Designing a minibinder against a formyl transferase C-terminal domain

An arginine, set between a glycine and an asparagine on a loop, is the most distinctive residue of this site. The target is a formyl transferase C-terminal domain-containing protein from an Acidimicrobiales bacterium, and the binder is a helical minibinder of 78 residues. All structures and outcomes here are computed predictions, untested by experiment.

Target sequence: MCEKGTELLIDCFKLGFGVPKPQIGDAVYAHKIKPEEHQIQWTQSASQIHRVIRLGNAWTLVGGKRVRILEASFDDHADLKAGEIKGVEVGTGKGSINLITVKPEGRNELPAADWINGLRLGAEARLGE

Starting binder sequence: DHIIKKILKNIYENREKYKNYSIEEMYDKVKEELKKYGKKYGIEEYEYEPYLMALDDGVDYNNLEIFLEILKVIINYL

In silico complex, binder last:
């Protein structure tokens, strides 16, 4: 099944016959126009970060590799520093983000819990680097 | 963008060489080539990142033919 986004779902129906060129160009254009809305700054508040995630192109770094955050929730209370991750909870400047669905660069989307288990992160795991 | 187009076009034109690659391996190959030749020609990651992201949108279709068609469309977009 195609990932979220009405454009991608429509393209998924069409890809049995090739990808329509205007829709790919529009996707490239969108990725070029809003670079700062794409990379998450974990020092911002959880509510601000959640808003960026809802825009649909938010990503962070793990070990220098991009991971897109497709779905998350947020909470105003957290005991984690900005960028620290424990389980699926990530600390922010104020509150926390709980990751639900992610898409590692070059891989299929998956539940965040499965992603974290597969990463084998060390004791001081941090997002954003 | 001319150098980025050239790198991607070389990969596409030599796609038979990668016929047994998984989609993940093919994505990784494209990124490796952009990084390698980007360094060589002074192209920063932010200059080719949008094209990688568009290709990455295509990875979830789980179909190498679709991935290569997306690559071809990106080449023509450039």
């Amino acid at each position: 099944m195609c990932e979220k986004g009405t454009e991608l779902l429509i393209d998924c129906f069409k890809l049995g016959f090739g990808v329509p060129k205007p829709q790919i160009g529009d996707a490239v254009y969108a990725h070029k126009i809003k670079p700062e809305e794409h990379q998450i700054q974990w020092t911002q508040s959880a509510s601000q970060i959640h808003r960026v995630i809802r825009l649909g192109n938010a990503w962070t770094l793990v070990g220098g590799k991009r991971v897109r955050i497709l779905e998350a929730s947020f909470d105003d209370h957290a005991d984690l520093k900005a960028g620290e991750i424990k389980g699926v909870e990530v600390g922010t400047g104020k509150g926390s983000i709980n990751l639900i669905t992610v898409k590692p660069e070059g891989r299929n989307e998956l539940p965040a819990a499965d992603w974290i288990n597969g990463l084998r992160l060390g004791a001081e795991a941090r997002l954003g680097e | 963008d001319h150098i980025i187009k050239k790198i991607l076009k070389n990969i596409y034109e030599n796609r038979e060489k990668y016929k047994n690659y998984s989609i993940e391996e093919m994505y990784d190959k494209v990124k490796e080539e952009l990084k390698k030749y980007g360094k060589k020609y002074g192209i920063e990651e932010y200059e080719y990142e949008p094209y990688l992201m568009a290709l990455d949108d295509g990875v979830d279709y789980n179909n190498l033919e679709i991935f290569l068609e997306i690559l071809k469309v990106i080449i023509n977009y450039l």

At the start, the binder's second helix meets the target loop around Arg107. Its third helix presents acidic side chains to target Arg66, Arg68 and Lys103, and its fourth lies along the target from Lys21 to Val28. Each mutant is made from, and compared with, the best design so far. Edited residues always belong to the binder.

The first mutant changes Glu24 to Tyr and Glu49 to Phe, and it outperforms the starting design in silico. On helix 2, Glu24 rests against target Arg107; tyrosine keeps that contact and also reaches target Asn108, with a hydrogen bond. On helix 3, Phe49 gives up a salt bridge to target Arg66 and lies against that residue and Pro35. Aromatic rings plausibly suit these arginine and proline surfaces, but the pose shifts and neither edit can be credited alone. Both are carried forward.

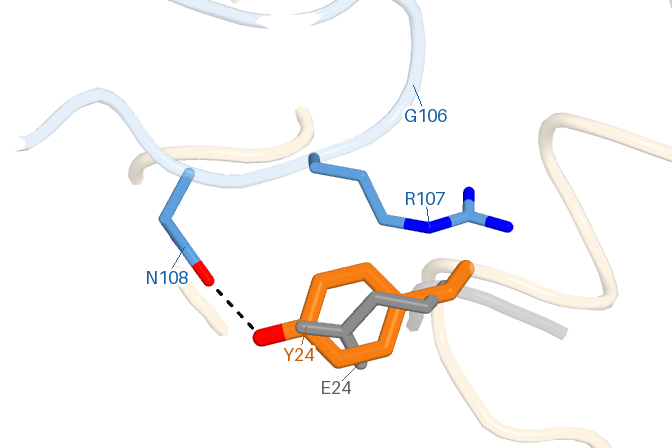
Glu24 to Tyr, with the old side chain in gray, the new one in orange, and target Gly106, Arg107 and Asn108 in blue. In every panel, a dashed line is a polar contact in that particular model; a bond that most other predictions lack is treated as absent in the text.

Tyr24 to Lys, Phe49 to His, Met53 to Gln and Asp56 to Glu together give a far poorer predicted binder, which cannot be placed reliably. Besides removing both new rings, the edits disturb helix 3, where Met53 touches target Asn57 and Arg68, and Asp56 bonds to target Lys103 and the Gly106 backbone. Any of these changes could be responsible.

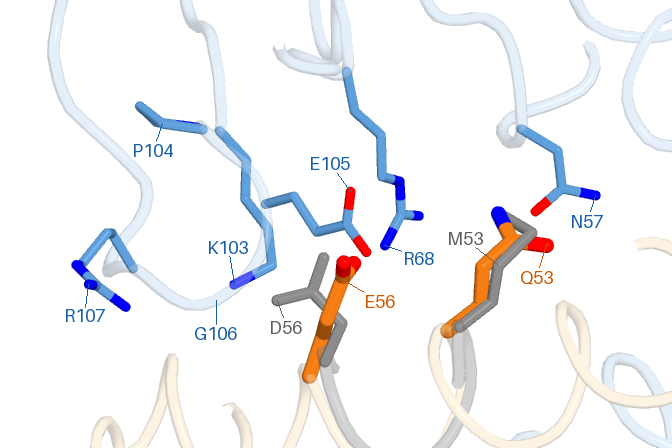
Asp56 to Glu and Met53 to Gln, laid onto the earlier pose near target Asn57, Arg68 and Lys103.

With Tyr24 to Asn, Glu45 to Leu, Tyr51 to Trp and Met53 to Arg, the predicted effect is strongly negative. No dependable pose emerges. On helix 3, leucine cannot keep the salt bridge from Glu45 to target Arg66, and tryptophan adds bulk where Tyr51 meets target Val28. Arg53 would also bring positive charge near target Arg68, possibly repelling it.

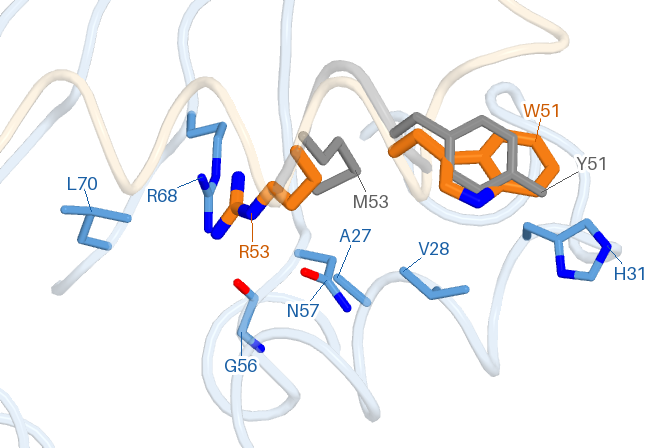
Tyr51 to Trp and Met53 to Arg, overlaid on the earlier pose with target Val28, Asn57 and Arg68.

The mutant with Tyr24 to His, Phe49 to Met, Ile66 to Val and Val73 to Ile is predicted to bind more weakly. His24 keeps the hydrogen bond to target Asn108 but no longer nestles against it, and Met49 touches target Arg66 but loses Pro35. On helix 4, in a shifted pose, Val66 settles against target Phe13 and Val19, while Ile73 leaves target Ile24. Reduced coverage at positions 24 and 49 is a reasonable, unproven explanation.

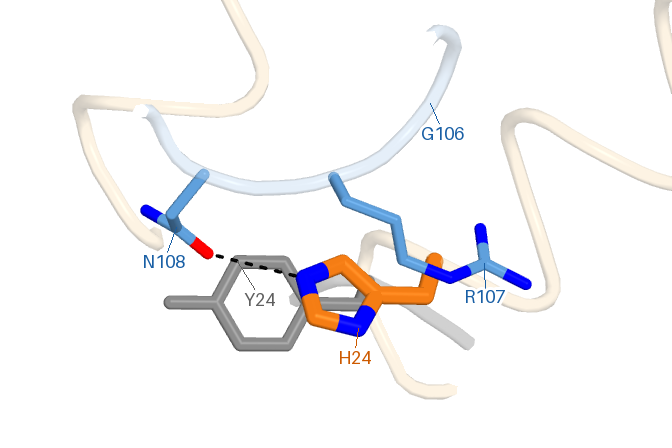
Tyr24 to His beside target Gly106, Arg107 and Asn108.

Combining Tyr24 to Ala, Lys31 to Leu, Pro50 to Ile and Ile70 to Leu is predicted to destabilize the complex greatly. The binder's placement becomes uncertain. Alanine lacks the ring that covers the target loop, and Leu31, on helix 2, cannot form lysine's salt bridge with target Glu105. Pro50 and Ile70 have little contact to lose, although their edits may also contribute.

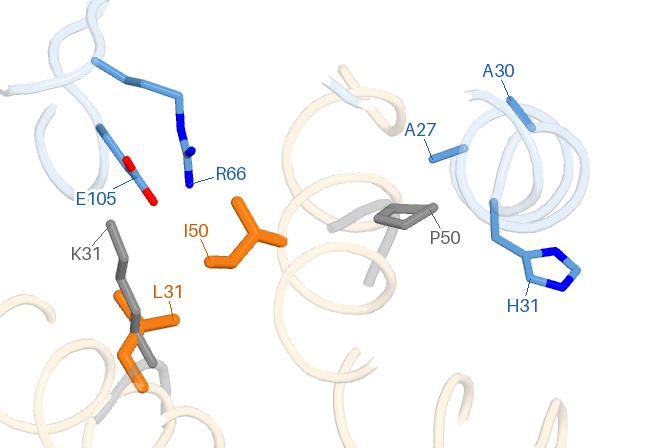
Pro50 to Ile and Lys31 to Leu, laid onto the earlier pose with target His31, Arg66 and Glu105.

Tyr24 to Gln, alone, underperforms by a wide margin in silico and yields no reliable pose. Glutamine can form hydrogen bonds, so that ability seems insufficient here. The likely advantage of tyrosine is a broad ring that lies across target Arg107 and Asn108 while also offering a polar group.

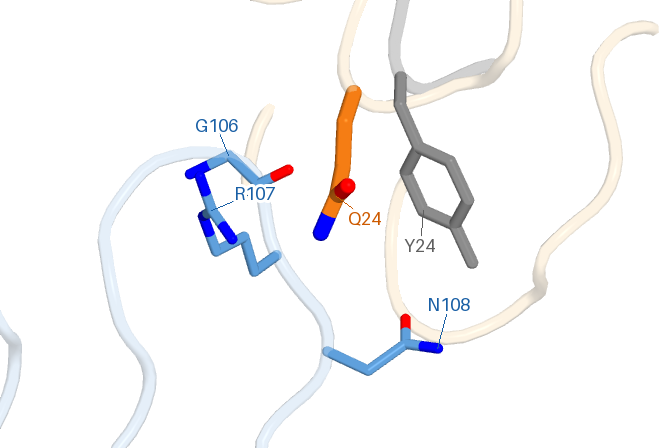
Tyr24 to Gln beside target Gly106, Arg107 and Asn108.

For Tyr77 to Leu, the predicted effect is about neutral. Either side chain, near the end of helix 4, only grazes target Tyr29, suggesting that little depends on it. Binder Tyr51 and Tyr61 lose contacts with target Val28 and Ile10 at no evident cost. The best design so far keeps Tyr77.

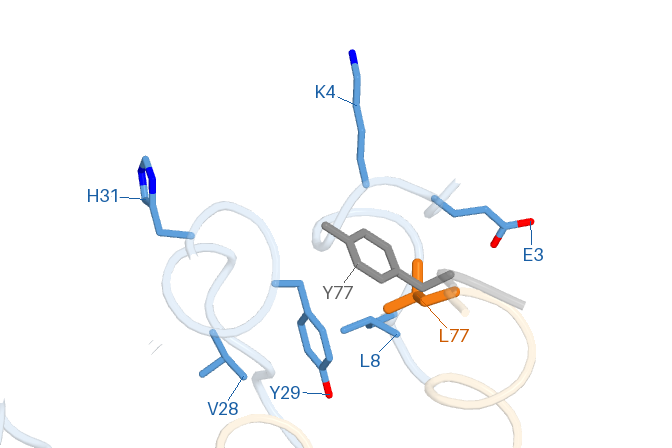
Tyr77 to Leu near target Val28, Tyr29 and His31.

Pairing Tyr51 to Lys with Asp56 to Tyr produces a much poorer predicted binder, with no trustworthy placement. Tyr51 had touched target Val28, while Asp56 had paired with target Lys103 and hydrogen-bonded to the Gly106 backbone. A large neutral ring probably fits that polar spot badly, though the pair does not isolate it.

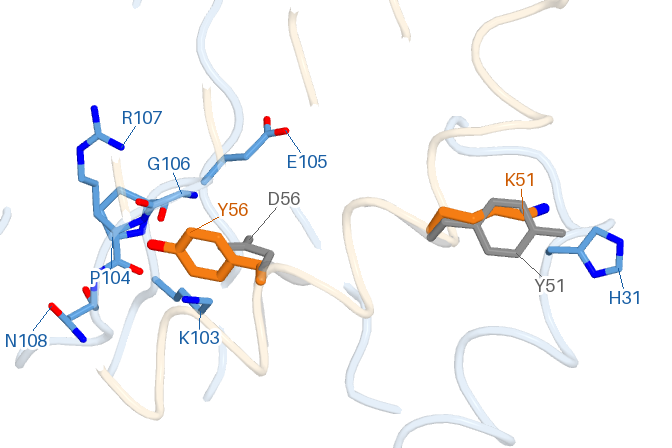
Asp56 to Tyr and Tyr51 to Lys, overlaid on the earlier pose with target His31, Lys103 and Gly106.

A mutant carrying Glu45 to Arg and Asp60 to Ser is predicted to bind far more weakly, and its pose is unresolved. Arg45 reverses the charge facing target Arg66. Further along helix 3, Asp60 had formed a salt bridge with target Lys103 and hydrogen bonds to Asn108 and the Glu109 backbone. Both edits remove an acid from a basic partner, which may explain the result.

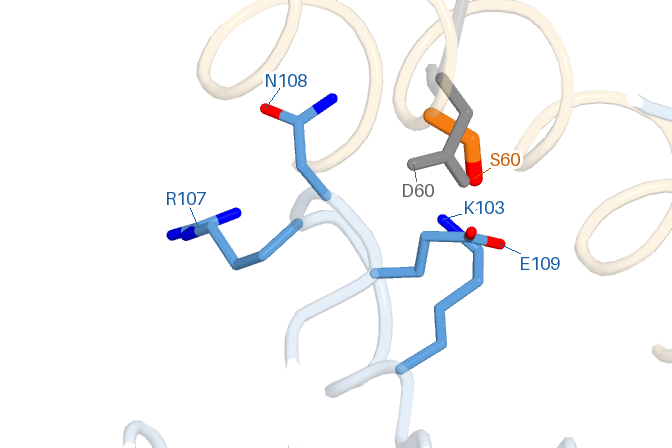
Asp60 to Ser, laid onto the earlier pose near target Lys103, Asn108 and Glu109.

Met53 to Trp is predicted to stabilize the complex. Like methionine, the tryptophan in helix 3 contacts target Asn57 and Arg68, but it also reaches target Trp59 and adds a backbone hydrogen bond to Arg68. As the pose adjusts, binder Asp56 gains a salbridge to that same arginine, while binder Tyr46 and Tyr61 lose contacts. The wide indole appears to cover this patch better than a thin, flexible chain. Trp53 joins the best design so far.

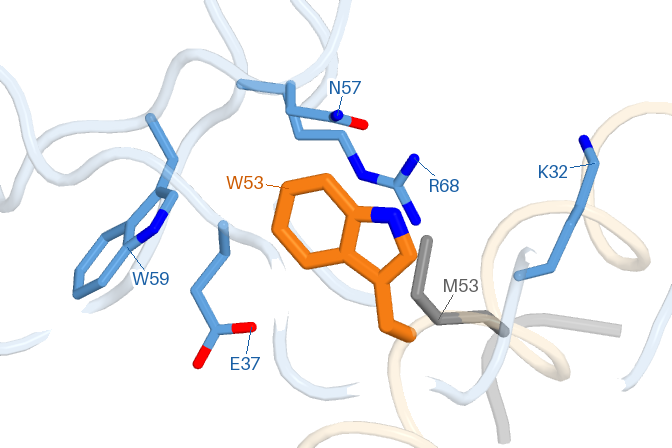
Met53 to Trp among target Asn57, Trp59 and Arg68.

The mutant with Ala54 to Gly, Asp56 to Ser, Val59 to Ile and Tyr61 to Phe, all on helix 3, underperforms in silico. Ser56 retains hydrogen bonds to target Lys103 and Gly106 but loses the salt bridges to Arg68 and Lys103. In the shifted pose, Ile59 gains contact with target Asn108 and Phe61 with target Lys14. The lost charge may outweigh these gains, and Gly54, which has no lasting target contact, could loosen the helix.

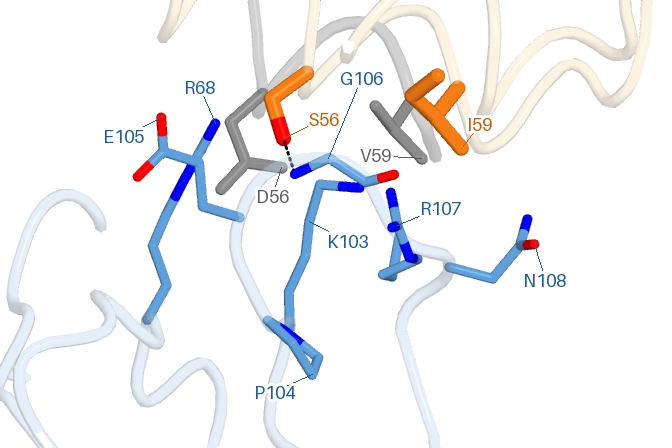
Asp56 to Ser and Val59 to Ile beside target Arg68, Lys103, Gly106 and Asn108.

For Tyr61 to Glu with Glu69 to Arg, the predicted effect is negative. Neither residue at position 61 holds a target contact, while Arg69, on helix 4, loses glutamate's contact with target Lys21. The pose moves, and binder Asp60 loses its hydrogen bonds to target Asn108 and Glu109. The cost may therefore be partly indirect, arising at a neighbour of an edited residue.

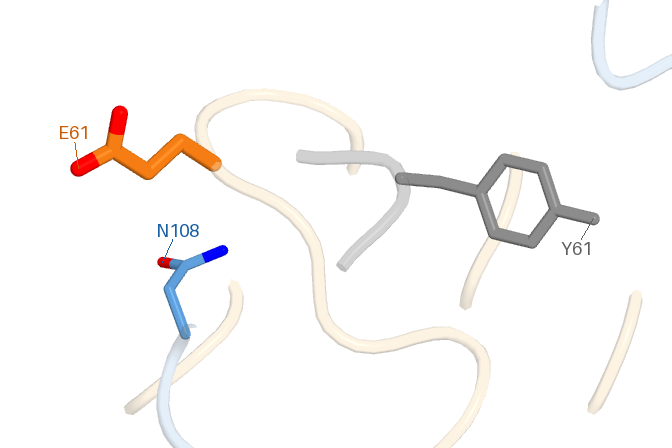
Tyr61 to Glu near target Asn108, with the old binder laid onto the new pose.

Pro50 to Ala and Asp56 to Gly are together predicted to destabilize the complex severely, leaving no credible pose. In the best design so far, Pro50 on helix 3 rests against target Pro35. Glycine at position 56 removes the carboxylate linking target Arg68 and Lys103, and generally favors helices less. Either edit could do the damage.

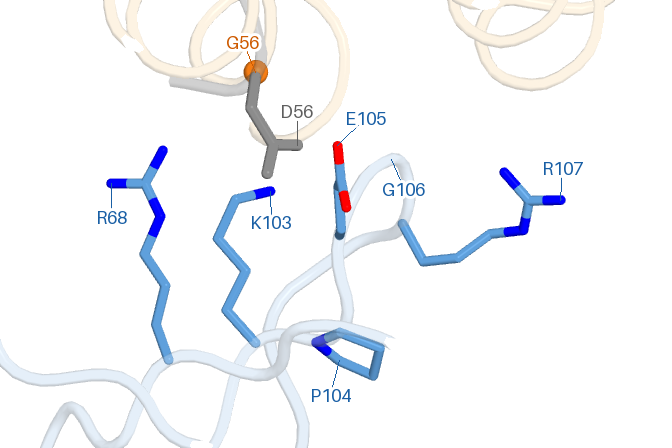
Asp56 to Gly, overlaid on the earlier pose with target Arg68, Lys103 and Gly106.

Pro50 to Thr by itself makes a far poorer predicted binder. Threonine touches target Pro35 just as proline does, so the contacts do not explain the drop. Proline's constraint on the local backbone may be what matters.

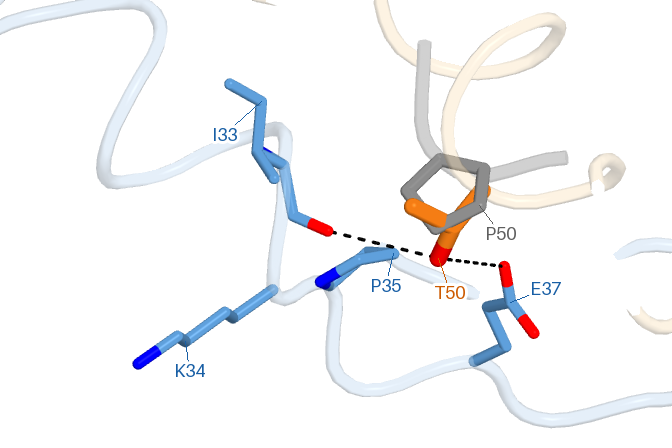
Pro50 to Thr beside target Lys34, Pro35 and Glu37.

With Asp56 to Tyr and Val59 to Trp, the design is predicted to bind much more weakly. It cannot be positioned with confidence. Val59 had fitted against target Gly106 and Arg107, close to the Asp56 salt bridges. The large rings probably crowd this loop, in addition to costing the binder a well-placed charge.

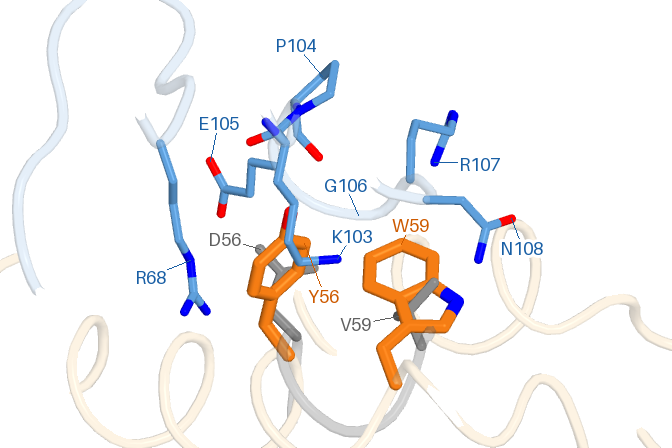
Asp56 to Tyr and Val59 to Trp, laid onto the earlier pose near target Lys103, Gly106 and Arg107.

The mutant with Lys29 to Phe, Glu32 to Ser, Ala54 to Met and Val73 to Gln is predicted to bind more tightly. Met54 reaches from helix 3 to target Ala30, where alanine made no steady contact. Positions 29 and 32 on helix 2 stay clear of the target, and Gln73 on helix 4 trades contact with target Tyr29 for a brush with Gln23. The new nonpolar contact could help, but the pose shifts and no edit is tested separately. All four are kept.

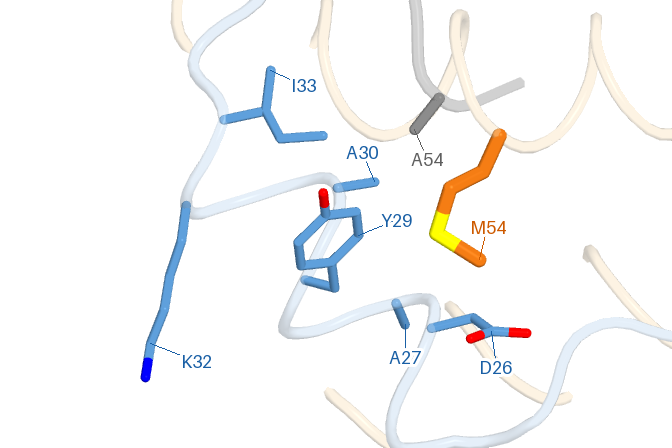
Ala54 to Met near target Ala27, Tyr29 and Ala30.

Glu65 to Ile underperforms sharply in silico, with no settled pose. Glu65, on helix 4, has no persistent target contact, so the contacts offer no explanation. An effect on the binder's own structure is possible.

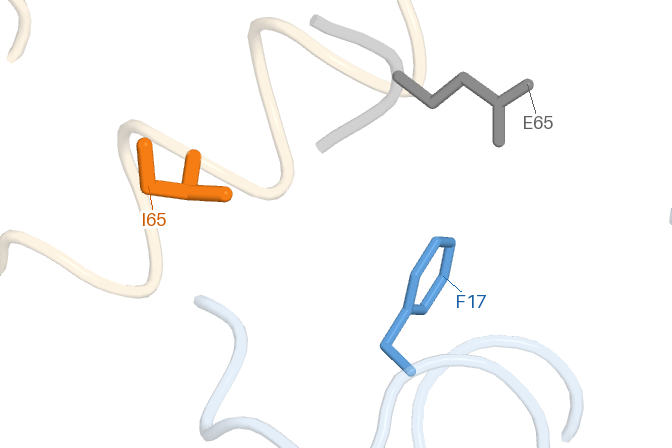
Glu65 to Ile, overlaid on the earlier pose with target Phe17.

Leu52 to Phe has a strongly negative predicted effect, and the mutant cannot be placed reliably. Leu52, on helix 3, only skims target Arg66 and Glu105, too little to account for the loss. A rigid ring might crowd the interface or the binder's own helices.

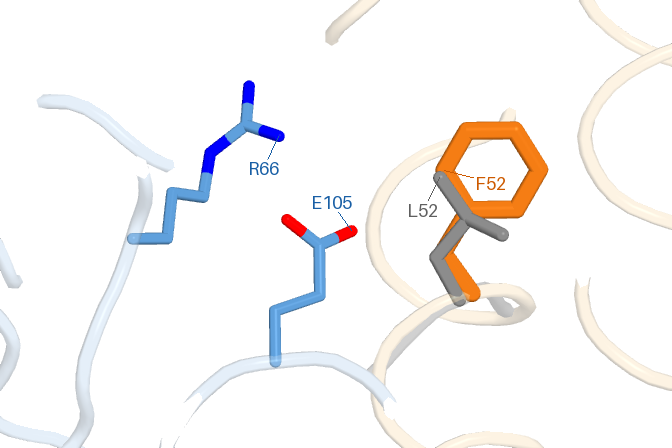
Leu52 to Phe near target Arg66 and Glu105.

The best design overall carries Tyr24, Phe29, Ser32, Phe49, Trp53, Met54 and Gln73. It is a far better predicted binder than the starting design, and its interface is modelled with confidence.

Final binder sequence: DHIIKKILKNIYENREKYKNYSIYEMYDFVKSELKKYGKKYGIEEYEYFPYLWMLDDGVDYNNLEIFLEILKQIINYL

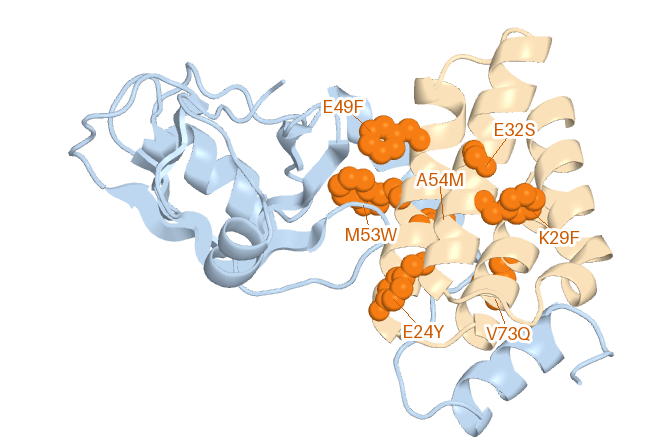
The final complex, with the target in pale blue, the binder in pale orange, and side chains that differ from the start as orange spheres.

The predictions favor a binder that meets this target with acids and aromatic rings on helices 2 and 3. Among the acids, binder Asp56 pairs with target Arg68 and Lys103, Asp57 with target Arg68, Asp60 with target Lys103, Glu45 with target Arg66, and Asp28 with target Arg107. Binder Tyr27 and Lys31 engage target Glu105. For the rings, single edits support Tyr24 across target Arg107 and Asn108, and Trp53 against target Asn57, Trp59 and Arg68. Phe49 beside target Pro35 and Met54 beside target Ala30 are supported only in combination with other edits.

The predictions also favor keeping binder Pro50, Leu52 and Glu65, even though their contacts do not show why, and probably a compact side chain at position 59. They argue against replacing Tyr24 with a smaller or more flexible residue and, on the evidence of combined edits, against removing the acids that face the target's basic residues or adding bulk at positions 56 and 59.